Biochemist: The target is ammonia monooxygenase from Chromatiaceae, possibly just one domain of it. Its sequence is: MGSSVIATCSACGYQSEPLMIGGGMADFHALCAFPAYCAKGNHLLTINLFDDPCRCRTHRAVALPYNDPALVGEAGRNIVVSWNFDNRTAILTDGRYFCPACHQNTLSFADYGLMWD
The binder is a nanobody, numbered sequentially along the chain, and it starts as: QVQLQESGGGLVQAGGSLKLSCTASGLTSSLFSMGWFRQIARKKREFVASIILITDITNYLDSVKGRFIISRDDAKNTLYLQMNSLKPEDTAVYYCAASARIGIFKDEKDYDYWGQGTQVTVSS

In silico complex, binder last:
């Protein structure tokens, strides 16, 4: 069963739509949805971590998953989501991340509470 | 490891221009942001300009905005600071800095690598 998060920036007030995380029951072997940053379009999107490389199809560019160290400003103490896939683990913490709206490291992820399949 | 080397400093009269360069070497593919700082005598080192390398989004100290232009040449792994309409208060040692994180960073602690500095002196 997949989970969901919402991203909120404490400096500029940016707020994402609810973001689907993981692969659900039916697709867990082929899908791991995860937030990513598209530099070409300067926006947040959801990508599939099984893709190599992860891409923003709107801008036809490589997208960086939000667990990439380049997007982590400050590590958090607690895990918000953790998802195992293909002998790898995708983690978002309650730390601070790069905000696509103001470009400061003031974005945080929180559990949204929506489950999905 | 990344090494940064500044050049282009010197003596210039007020109203003049200088272009500073900062050449990066080593593991430069790990860099996502760069910036310039300066240290005016008897003051703390202050932020001057920053750039996010993959987006070219920039930020400037208010007092240099419109006079200084940060830019880069990826093929040469070189960061530039074009300084125009120079004033005596721009006299400082200028430092190049780089970060493995994406952002328009204004604090020294956000930068992982630093150059040795280059002196800019603006005479009346």
């Amino acid at each position: 069963m997949g989970s969901s998060v919402i991203a909120t920036c404490s400096a500029c007030g940016y707020q994402s739509e609810p973001l689907m995380i993981g692969g659900g029951m039916a697709d867990f072997h082929a899908l791991c949805a995860f937030p990513a940053y598209c530099a070409k379009g300067n926006h947040l999107l959801t990508i599939n971590l099984f893709d190599d490389p992860c891409r923003c199809r709107t801008h036809r560019a490589v997208a960086l998953p939000y667990n990439d160290p380049a997007l982590v400003g400050e590590a958090g103490r607690n895990i918000v989501v953790s998802w195992n896939f293909d002998n790898r683990t995708a983690i978002l913490t309650d730390g601070r991340y790069f905000c696509p709206a103001c470009h400061q490291n003031t974005l945080s992820f929180a559990d949204y509470g929506l489950m999905w399949d | 490891q990344v090494q940064l080397q500044e050049s282009g400093g010197g003596l210039v009269q007020a109203g003049g221009s200088l272009k500073l360069s900062c050449t990066a070497s080593g593991l430069t593919s790990s860099l996502f942001s760069m910036g310039w700082f300066r240290q005016i005598a008897r003051k703390k080192r202050e932020f001057v300009a920053s750039i996010i390398l993959i987006t070219d989004i920039t930020n400037y100290l208010d007092s240099v905005k419109g006079r200084f232009i940060i830019s880069r040449d990826d093929a040469k792994n070189t960061l530039y600071l074009q300084m125009n309409s120079l004033k005596p208060e721009d006299t400082a040692v200028y430092y190049c800095a780089a970060s493995a994180r994406i952002g328009i960073f204004k604090d020294e602690k956000d930068y992982d690598y630093w150059g040795q500095g280059t002196q800019v002196t603006v005479s009346s």
How does this starting design sit on the target?

Structural biologist: All three CDR loops take part in the modelled interface. In CDR1, Phe32 lies against the target's Ala70. In CDR2, Ile52 meets target Phe98 and His103, Ile54 and Thr55 meet Ala39, and Ile57 meets His103. In CDR3, Ile102 and Ile104 form backbone-to-backbone hydrogen bonds with target Ala70 and His103. The Ile102 side chain also covers Ala70 and Phe98, Ile104 covers His103, and Phe105 rests on Asn105. These structures, and every outcome we discuss, are computed; nothing has been measured in the lab.

Biochemist: Take I57T, in CDR2. Is that mutant better, worse, or the same as the reference for binding the target?

Structural biologist: Worse, by prediction. Ile57 sits against target His103, while Thr57 has no dependable modelled placement there. Threonine is more polar than isoleucine, which probably weakens a greasy contact. The reference keeps Ile57.

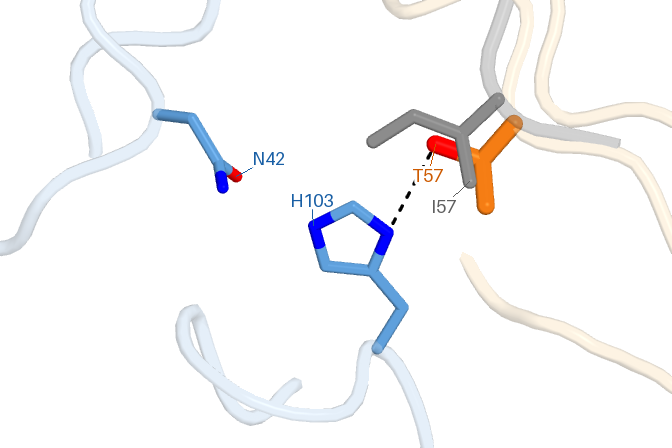
I57T in close-up, with the old side chain in gray, the new one in orange, and target residues Asn42 and His103 in blue. Only one of the repeated predictions is pictured each time, with dashes for its possible hydrogen bonds; some don't hold up in repeat predictions, and the text doesn't count them.

Biochemist: Next is L31Y, in CDR1. Will the target be bound less tightly?

Structural biologist: No, more tightly, and the predicted gain is large. Leu31 has no steady partner on the target, whereas Tyr31 lies against target Leu64. Phe32 loses its contact with Ala70 and Ile52 loses Phe98, yet the mutant still comes out well ahead. The larger aromatic side chain likely gives CDR1 a foothold that leucine lacks. L31Y is carried forward into the reference.

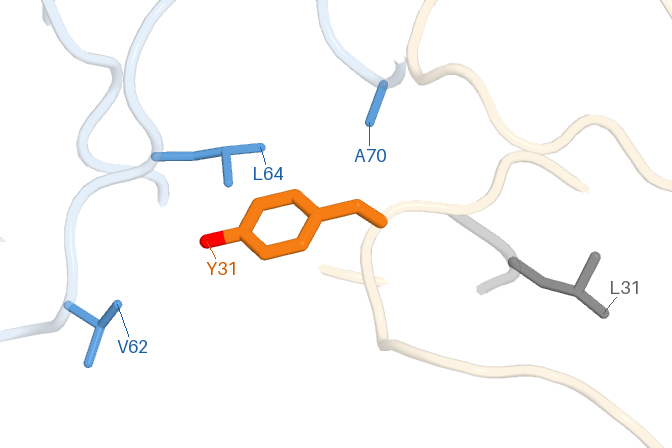
L31Y in close-up, the old binder laid onto the new pose, with target residues Val62, Leu64 and Ala70.

Biochemist: In CDR3, true or false: I104L would boost the binder's affinity for the target.

Structural biologist: False; predicted affinity goes down, and by a lot. Ile104 pairs with target His103 through the backbone and covers it with its side chain. With Leu104 the model settles on no reliable pose, so there are no new contacts to compare. The two residues are equally greasy and similar in size, so the likely issue is side-chain shape. Ile104 stays.

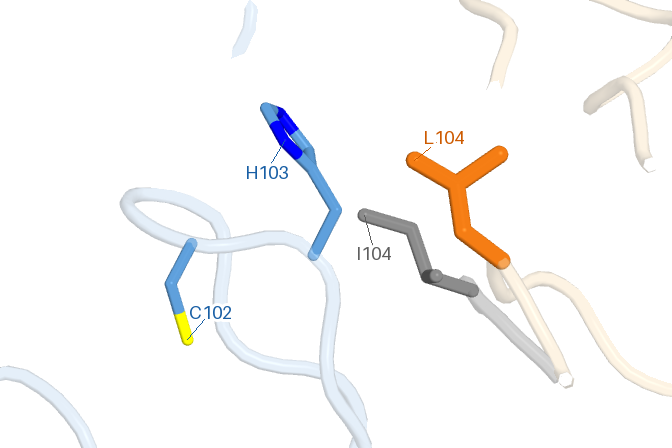
I104L in close-up, the mutant laid onto the earlier design's pose, with target residues Cys102 and His103.

Biochemist: What's the effect of Y31M + I52V on binding?

Structural biologist: Negative, and strongly so in the prediction. In the reference, Tyr31 lies against target Leu64, and Ile52 only grazes Phe98 and His103. Neither Met31 nor Val52 has a trustworthy placement. Losing the aromatic ring at 31 may matter, but the two substitutions came together, so neither can be blamed alone. The reference is unchanged.

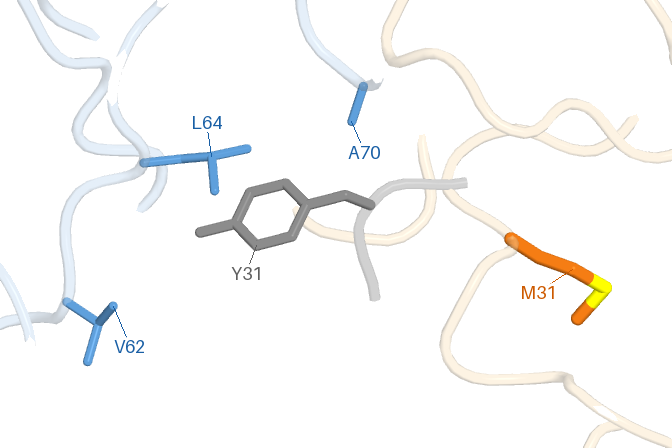
Y31M in close-up, the mutant laid onto the earlier design's pose, with target residues Val62, Leu64 and Ala70.

Biochemist: Good or bad for binding: R101L, in CDR3?

Structural biologist: Bad, according to the model. The Arg101 side chain lies along target Ala70 and hydrogen-bonds to the backbone of Gly73. Leu101 still touches both residues, and Ile52 even gains firmer contact with Phe98 and His103. But a leucine side chain cannot hydrogen-bond, and that loss probably outweighs the extra greasy contact. Arg101 stays.

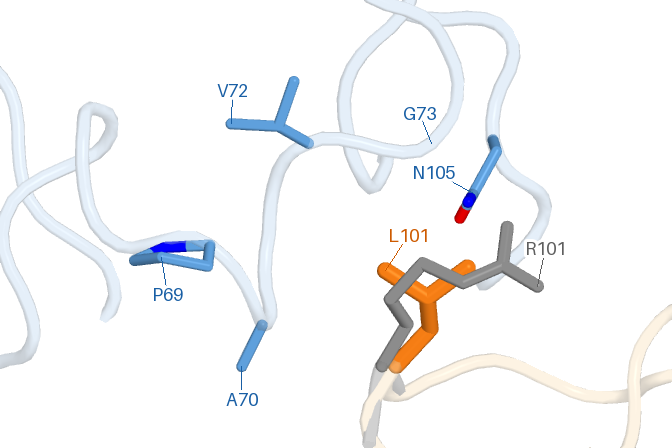
R101L in close-up, with target residues Pro69, Ala70, Val72, Gly73 and Asn105.

Biochemist: Suppose someone swapped in Y31I + A100K. Would that be an upgrade for binding?

Structural biologist: No, a predicted downgrade. Tyr31 gives up Leu64, and Ile31 finds no steady partner. Position 100, in CDR3, touches target Ala70 only lightly, as alanine or as lysine. Elsewhere, Phe32 regains Ala70 and Ile52 regains Phe98 and His103, while Arg101 loses its hydrogen bond to Gly73 and Ile102 loses Tyr37. The lost contacts seem to cost more than the new ones return, though the pair cannot be separated. The reference keeps Tyr31 and Ala100.

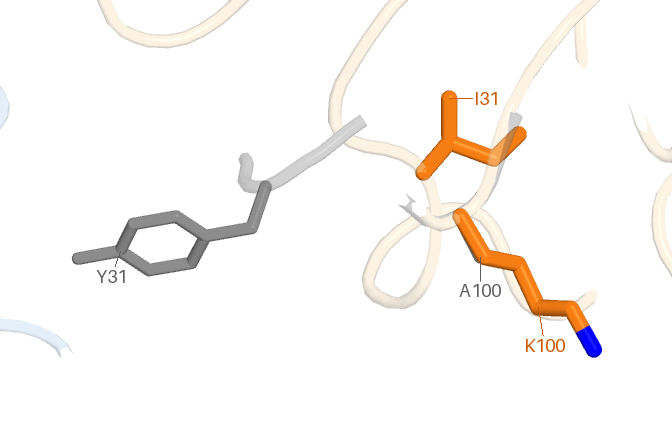
Y31I + A100K in close-up, the old binder laid onto the new pose, with no target residue close enough to be drawn.

Biochemist: Back to position 101 with R101E. Is it better, worse, or the same as the reference?

Structural biologist: Much worse, the model predicts. Arg101 brings its contact with target Ala70 and its hydrogen bond to the Gly73 backbone; Glu101 has no dependable pose at all. The substitution turns a positive charge into a negative one, which probably suits this spot even less than a neutral leucine does. Arg101 remains.

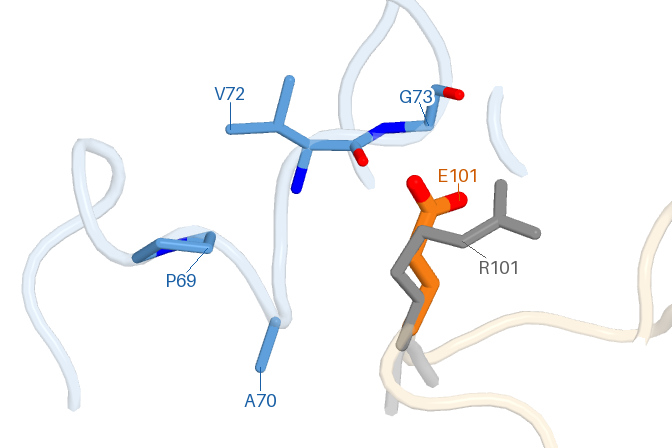
R101E in close-up, the mutant laid onto the earlier design's pose, with target residues Pro69, Ala70, Val72 and Gly73.

Biochemist: Will the target be bound less tightly after I54N + I104W?

Structural biologist: Yes, far less tightly, in the prediction. Ile54 rests on target Ala39, and Ile104 holds His103 through both backbone and side chain. The model places neither Asn54 nor Trp104 reliably. Tryptophan is much bulkier than isoleucine and may not fit at 104, but the polar asparagine could contribute too. Both isoleucines stay.

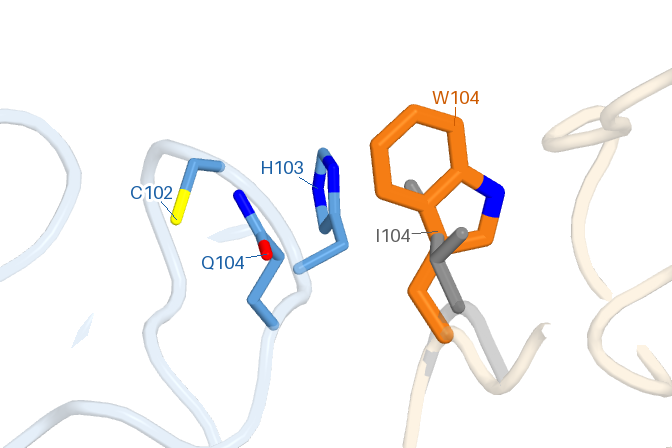
I104W in close-up, the mutant laid onto the earlier design's pose, with target residues Cys102, His103 and Gln104.

Biochemist: True or false: I102L + I104K would boost affinity.

Structural biologist: True; predicted affinity goes up. Leu102 keeps everything Ile102 has: contact with target Tyr37, Leu71 and Phe98, and the backbone hydrogen bond with Ala70. Lys104 likewise keeps both the backbone bond and the side-chain contact with His103. The one listed gain is Ile52 settling onto Phe98, which may help, but the contacts don't show which substitution matters. Both join the reference.

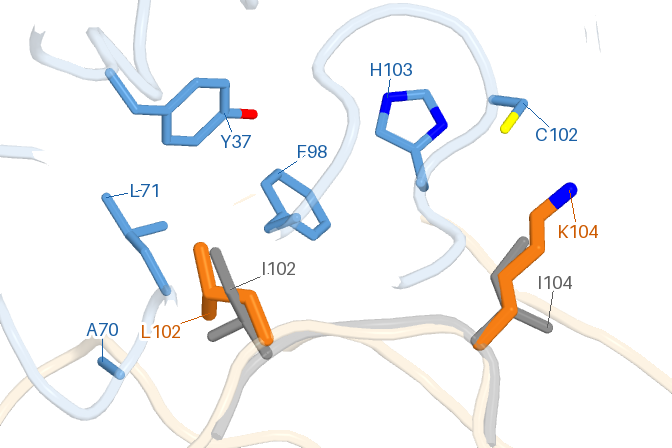
I102L + I104K in close-up, with target residues Tyr37, Ala70, Leu71, Phe98, Cys102 and His103.

Biochemist: And I52V + T55S, both in CDR2: what's the effect?

Structural biologist: Negative, with a large predicted loss. Ile52 rests on target Phe98, but Val52 has no steady contact. Thr55 brushes Tyr37 and Ala39, while Ser55 brushes only Tyr37. Each new side chain is smaller, so each probably reaches less of the target. How the cost divides between them is unknown, and the reference stands.

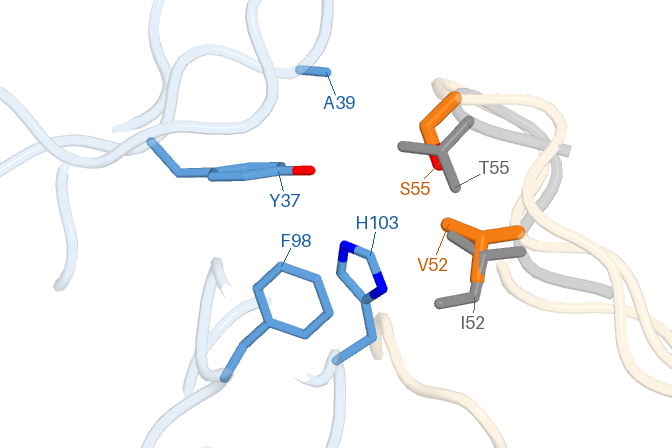
I52V + T55S in close-up, with target residues Tyr37, Ala39, Phe98 and His103.

Biochemist: Good or bad for binding: I52R + G103R?

Structural biologist: Bad, and severely so by prediction. Ile52 contacts target Phe98, and Gly103, in CDR3, lightly touches Phe98, His103 and Asn105. Neither arginine gets a credible placement. Two large, charged side chains are probably hard to fit here, though the model doesn't say which does more harm. Ile52 and Gly103 are retained.

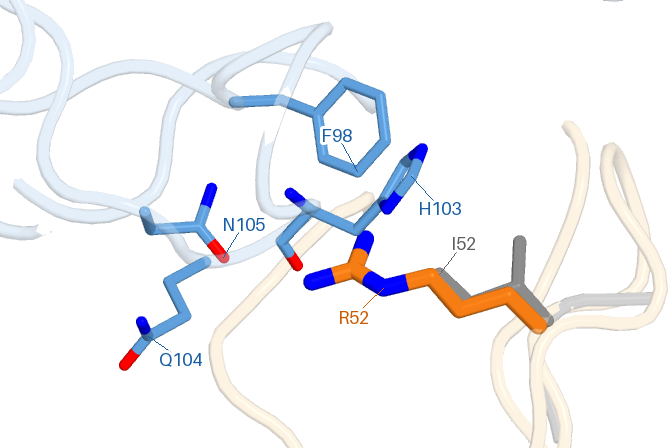
I52R in close-up, the mutant laid onto the earlier design's pose, with target residues Phe98, His103, Gln104 and Asn105.

Biochemist: Suppose someone swapped in I52T by itself. Would that be an upgrade?

Structural biologist: No, a downgrade in the model. Ile52 loses its place on target Phe98, and Thr52 makes no steady contact. Here the effect belongs to position 52 alone. Threonine is smaller and more polar, so it likely makes a poorer partner for an aromatic ring. Ile52 stays.

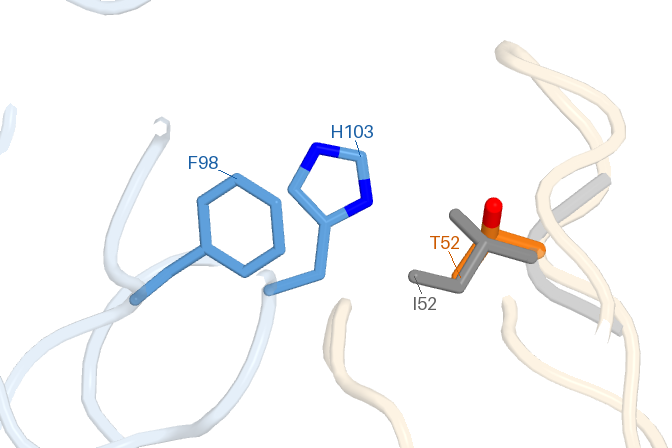
I52T in close-up, with target residues Phe98 and His103.

Biochemist: Is the Y31F + L102M mutant better, worse, or the same as the reference?

Structural biologist: Much worse, as predicted. Tyr31 touches target Leu64; Leu102 covers Tyr37, Leu71 and Phe98 and bonds to Ala70 through the backbone. Neither Phe31 nor Met102 has a reliable pose. Phenylalanine keeps the ring but drops the hydroxyl, so that polar group may matter, though the methionine could equally be at fault. Tyr31 and Leu102 stay.

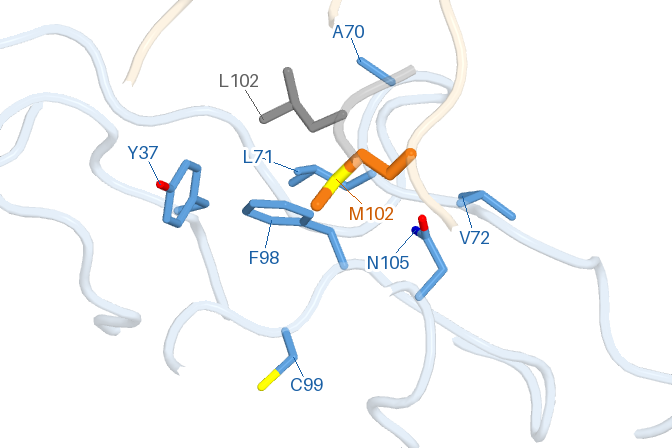
L102M in close-up, the mutant laid onto the earlier design's pose, with target residues Tyr37, Ala70, Leu71, Val72, Phe98, Cys99 and Asn105.

Biochemist: Will the target be bound less tightly after G103Q + K104W?

Structural biologist: Yes, much less tightly, the model expects. Gly103 only skims Phe98, His103 and Asn105, while Lys104 holds His103 through backbone and side chain. Neither replacement is placed with confidence. Both add bulk, which this stretch probably tolerates poorly, but the two effects can't be split. Gly103 and Lys104 remain.

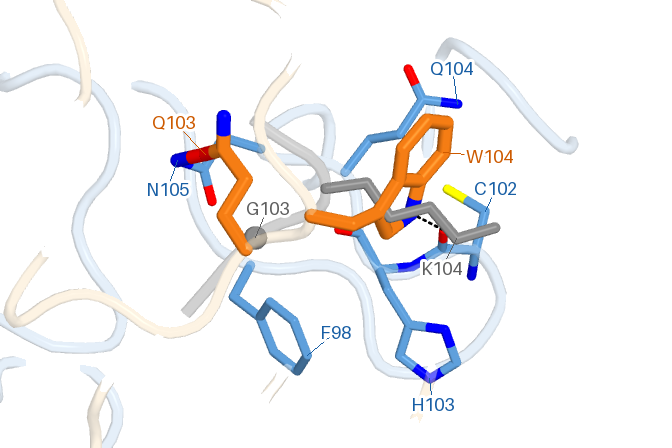
G103Q + K104W in close-up, with target residues Phe98, Cys102, His103, Gln104 and Asn105.

Biochemist: True or false: A100P + F105L, both in CDR3, would boost affinity.

Structural biologist: True; affinity goes up in the prediction. Pro100 touches target Ala70 as lightly as Ala100 did, and Leu105 has a weaker hold on Asn105 than Phe105 had. Elsewhere, Thr55 gains firmer contact with Ala39, while Arg101 loses Ala70. That mixed balance doesn't clearly explain the improvement, nor which substitution drives it. Both are carried forward.

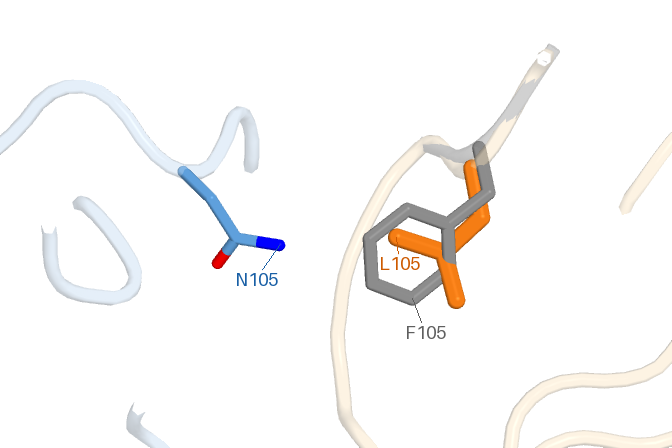
F105L in close-up, with target residue Asn105.

Biochemist: Which design is the overall best, then?

Structural biologist: This last mutant, which carries L31Y, A100P, I102L, I104K and F105L and is predicted to bind far better than the start. Its sequence is: QVQLQESGGGLVQAGGSLKLSCTASGLTSSYFSMGWFRQIARKKREFVASIILITDITNYLDSVKGRFIISRDDAKNTLYLQMNSLKPEDTAVYYCAASPRLGKLKDEKDYDYWGQGTQVTVSS

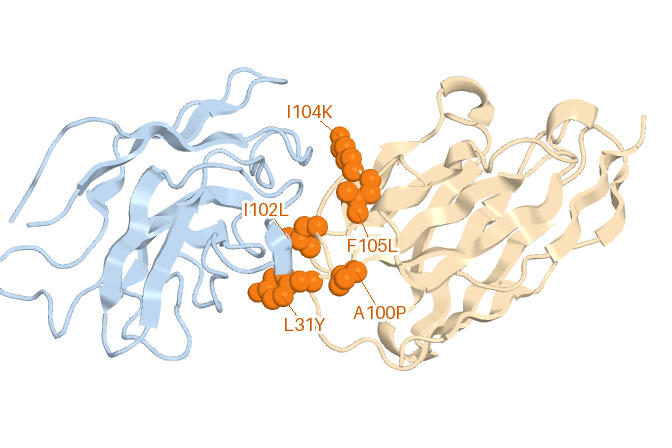
The whole final complex, with the target in pale blue, the binder in pale orange, and the side chains that differ from the start as orange spheres.

Biochemist: What does this target want from a binder?

Structural biologist: The predictions favor a tyrosine at 31, against target Leu64. Methionine, isoleucine and phenylalanine all fared worse there, though always alongside another substitution. At 52 they favor isoleucine, facing Phe98: threonine alone is worse, and valine and arginine lose in pairs. Isoleucine also suits 57, beside His103, better than threonine does. Ile54 and Thr55 both contact Ala39, but were changed only in combination, so their own worth is less certain.

In CDR3, keep arginine at 101, whose side chain hydrogen-bonds to the Gly73 backbone; leucine costs binding and glutamate costs more. Leucine works at 102, covering Tyr37, Leu71 and Phe98 while its backbone bonds to Ala70 and Asn105. At 104, lysine is accepted alongside Leu102 and holds His103, while leucine fails in the earlier isoleucine background and tryptophan fails in both of its pairings. Glycine looks safest at 103, since both bulky replacements came in losing pairs. Proline at 100 and leucine at 105 are favored only as a pair.

So the predictions favor fitted greasy contacts around Phe98 and His103, a tyrosine near Leu64, and a positive charge by Gly73. They advise against acid at 101, shrinking or charging position 52, and adding bulk at 103.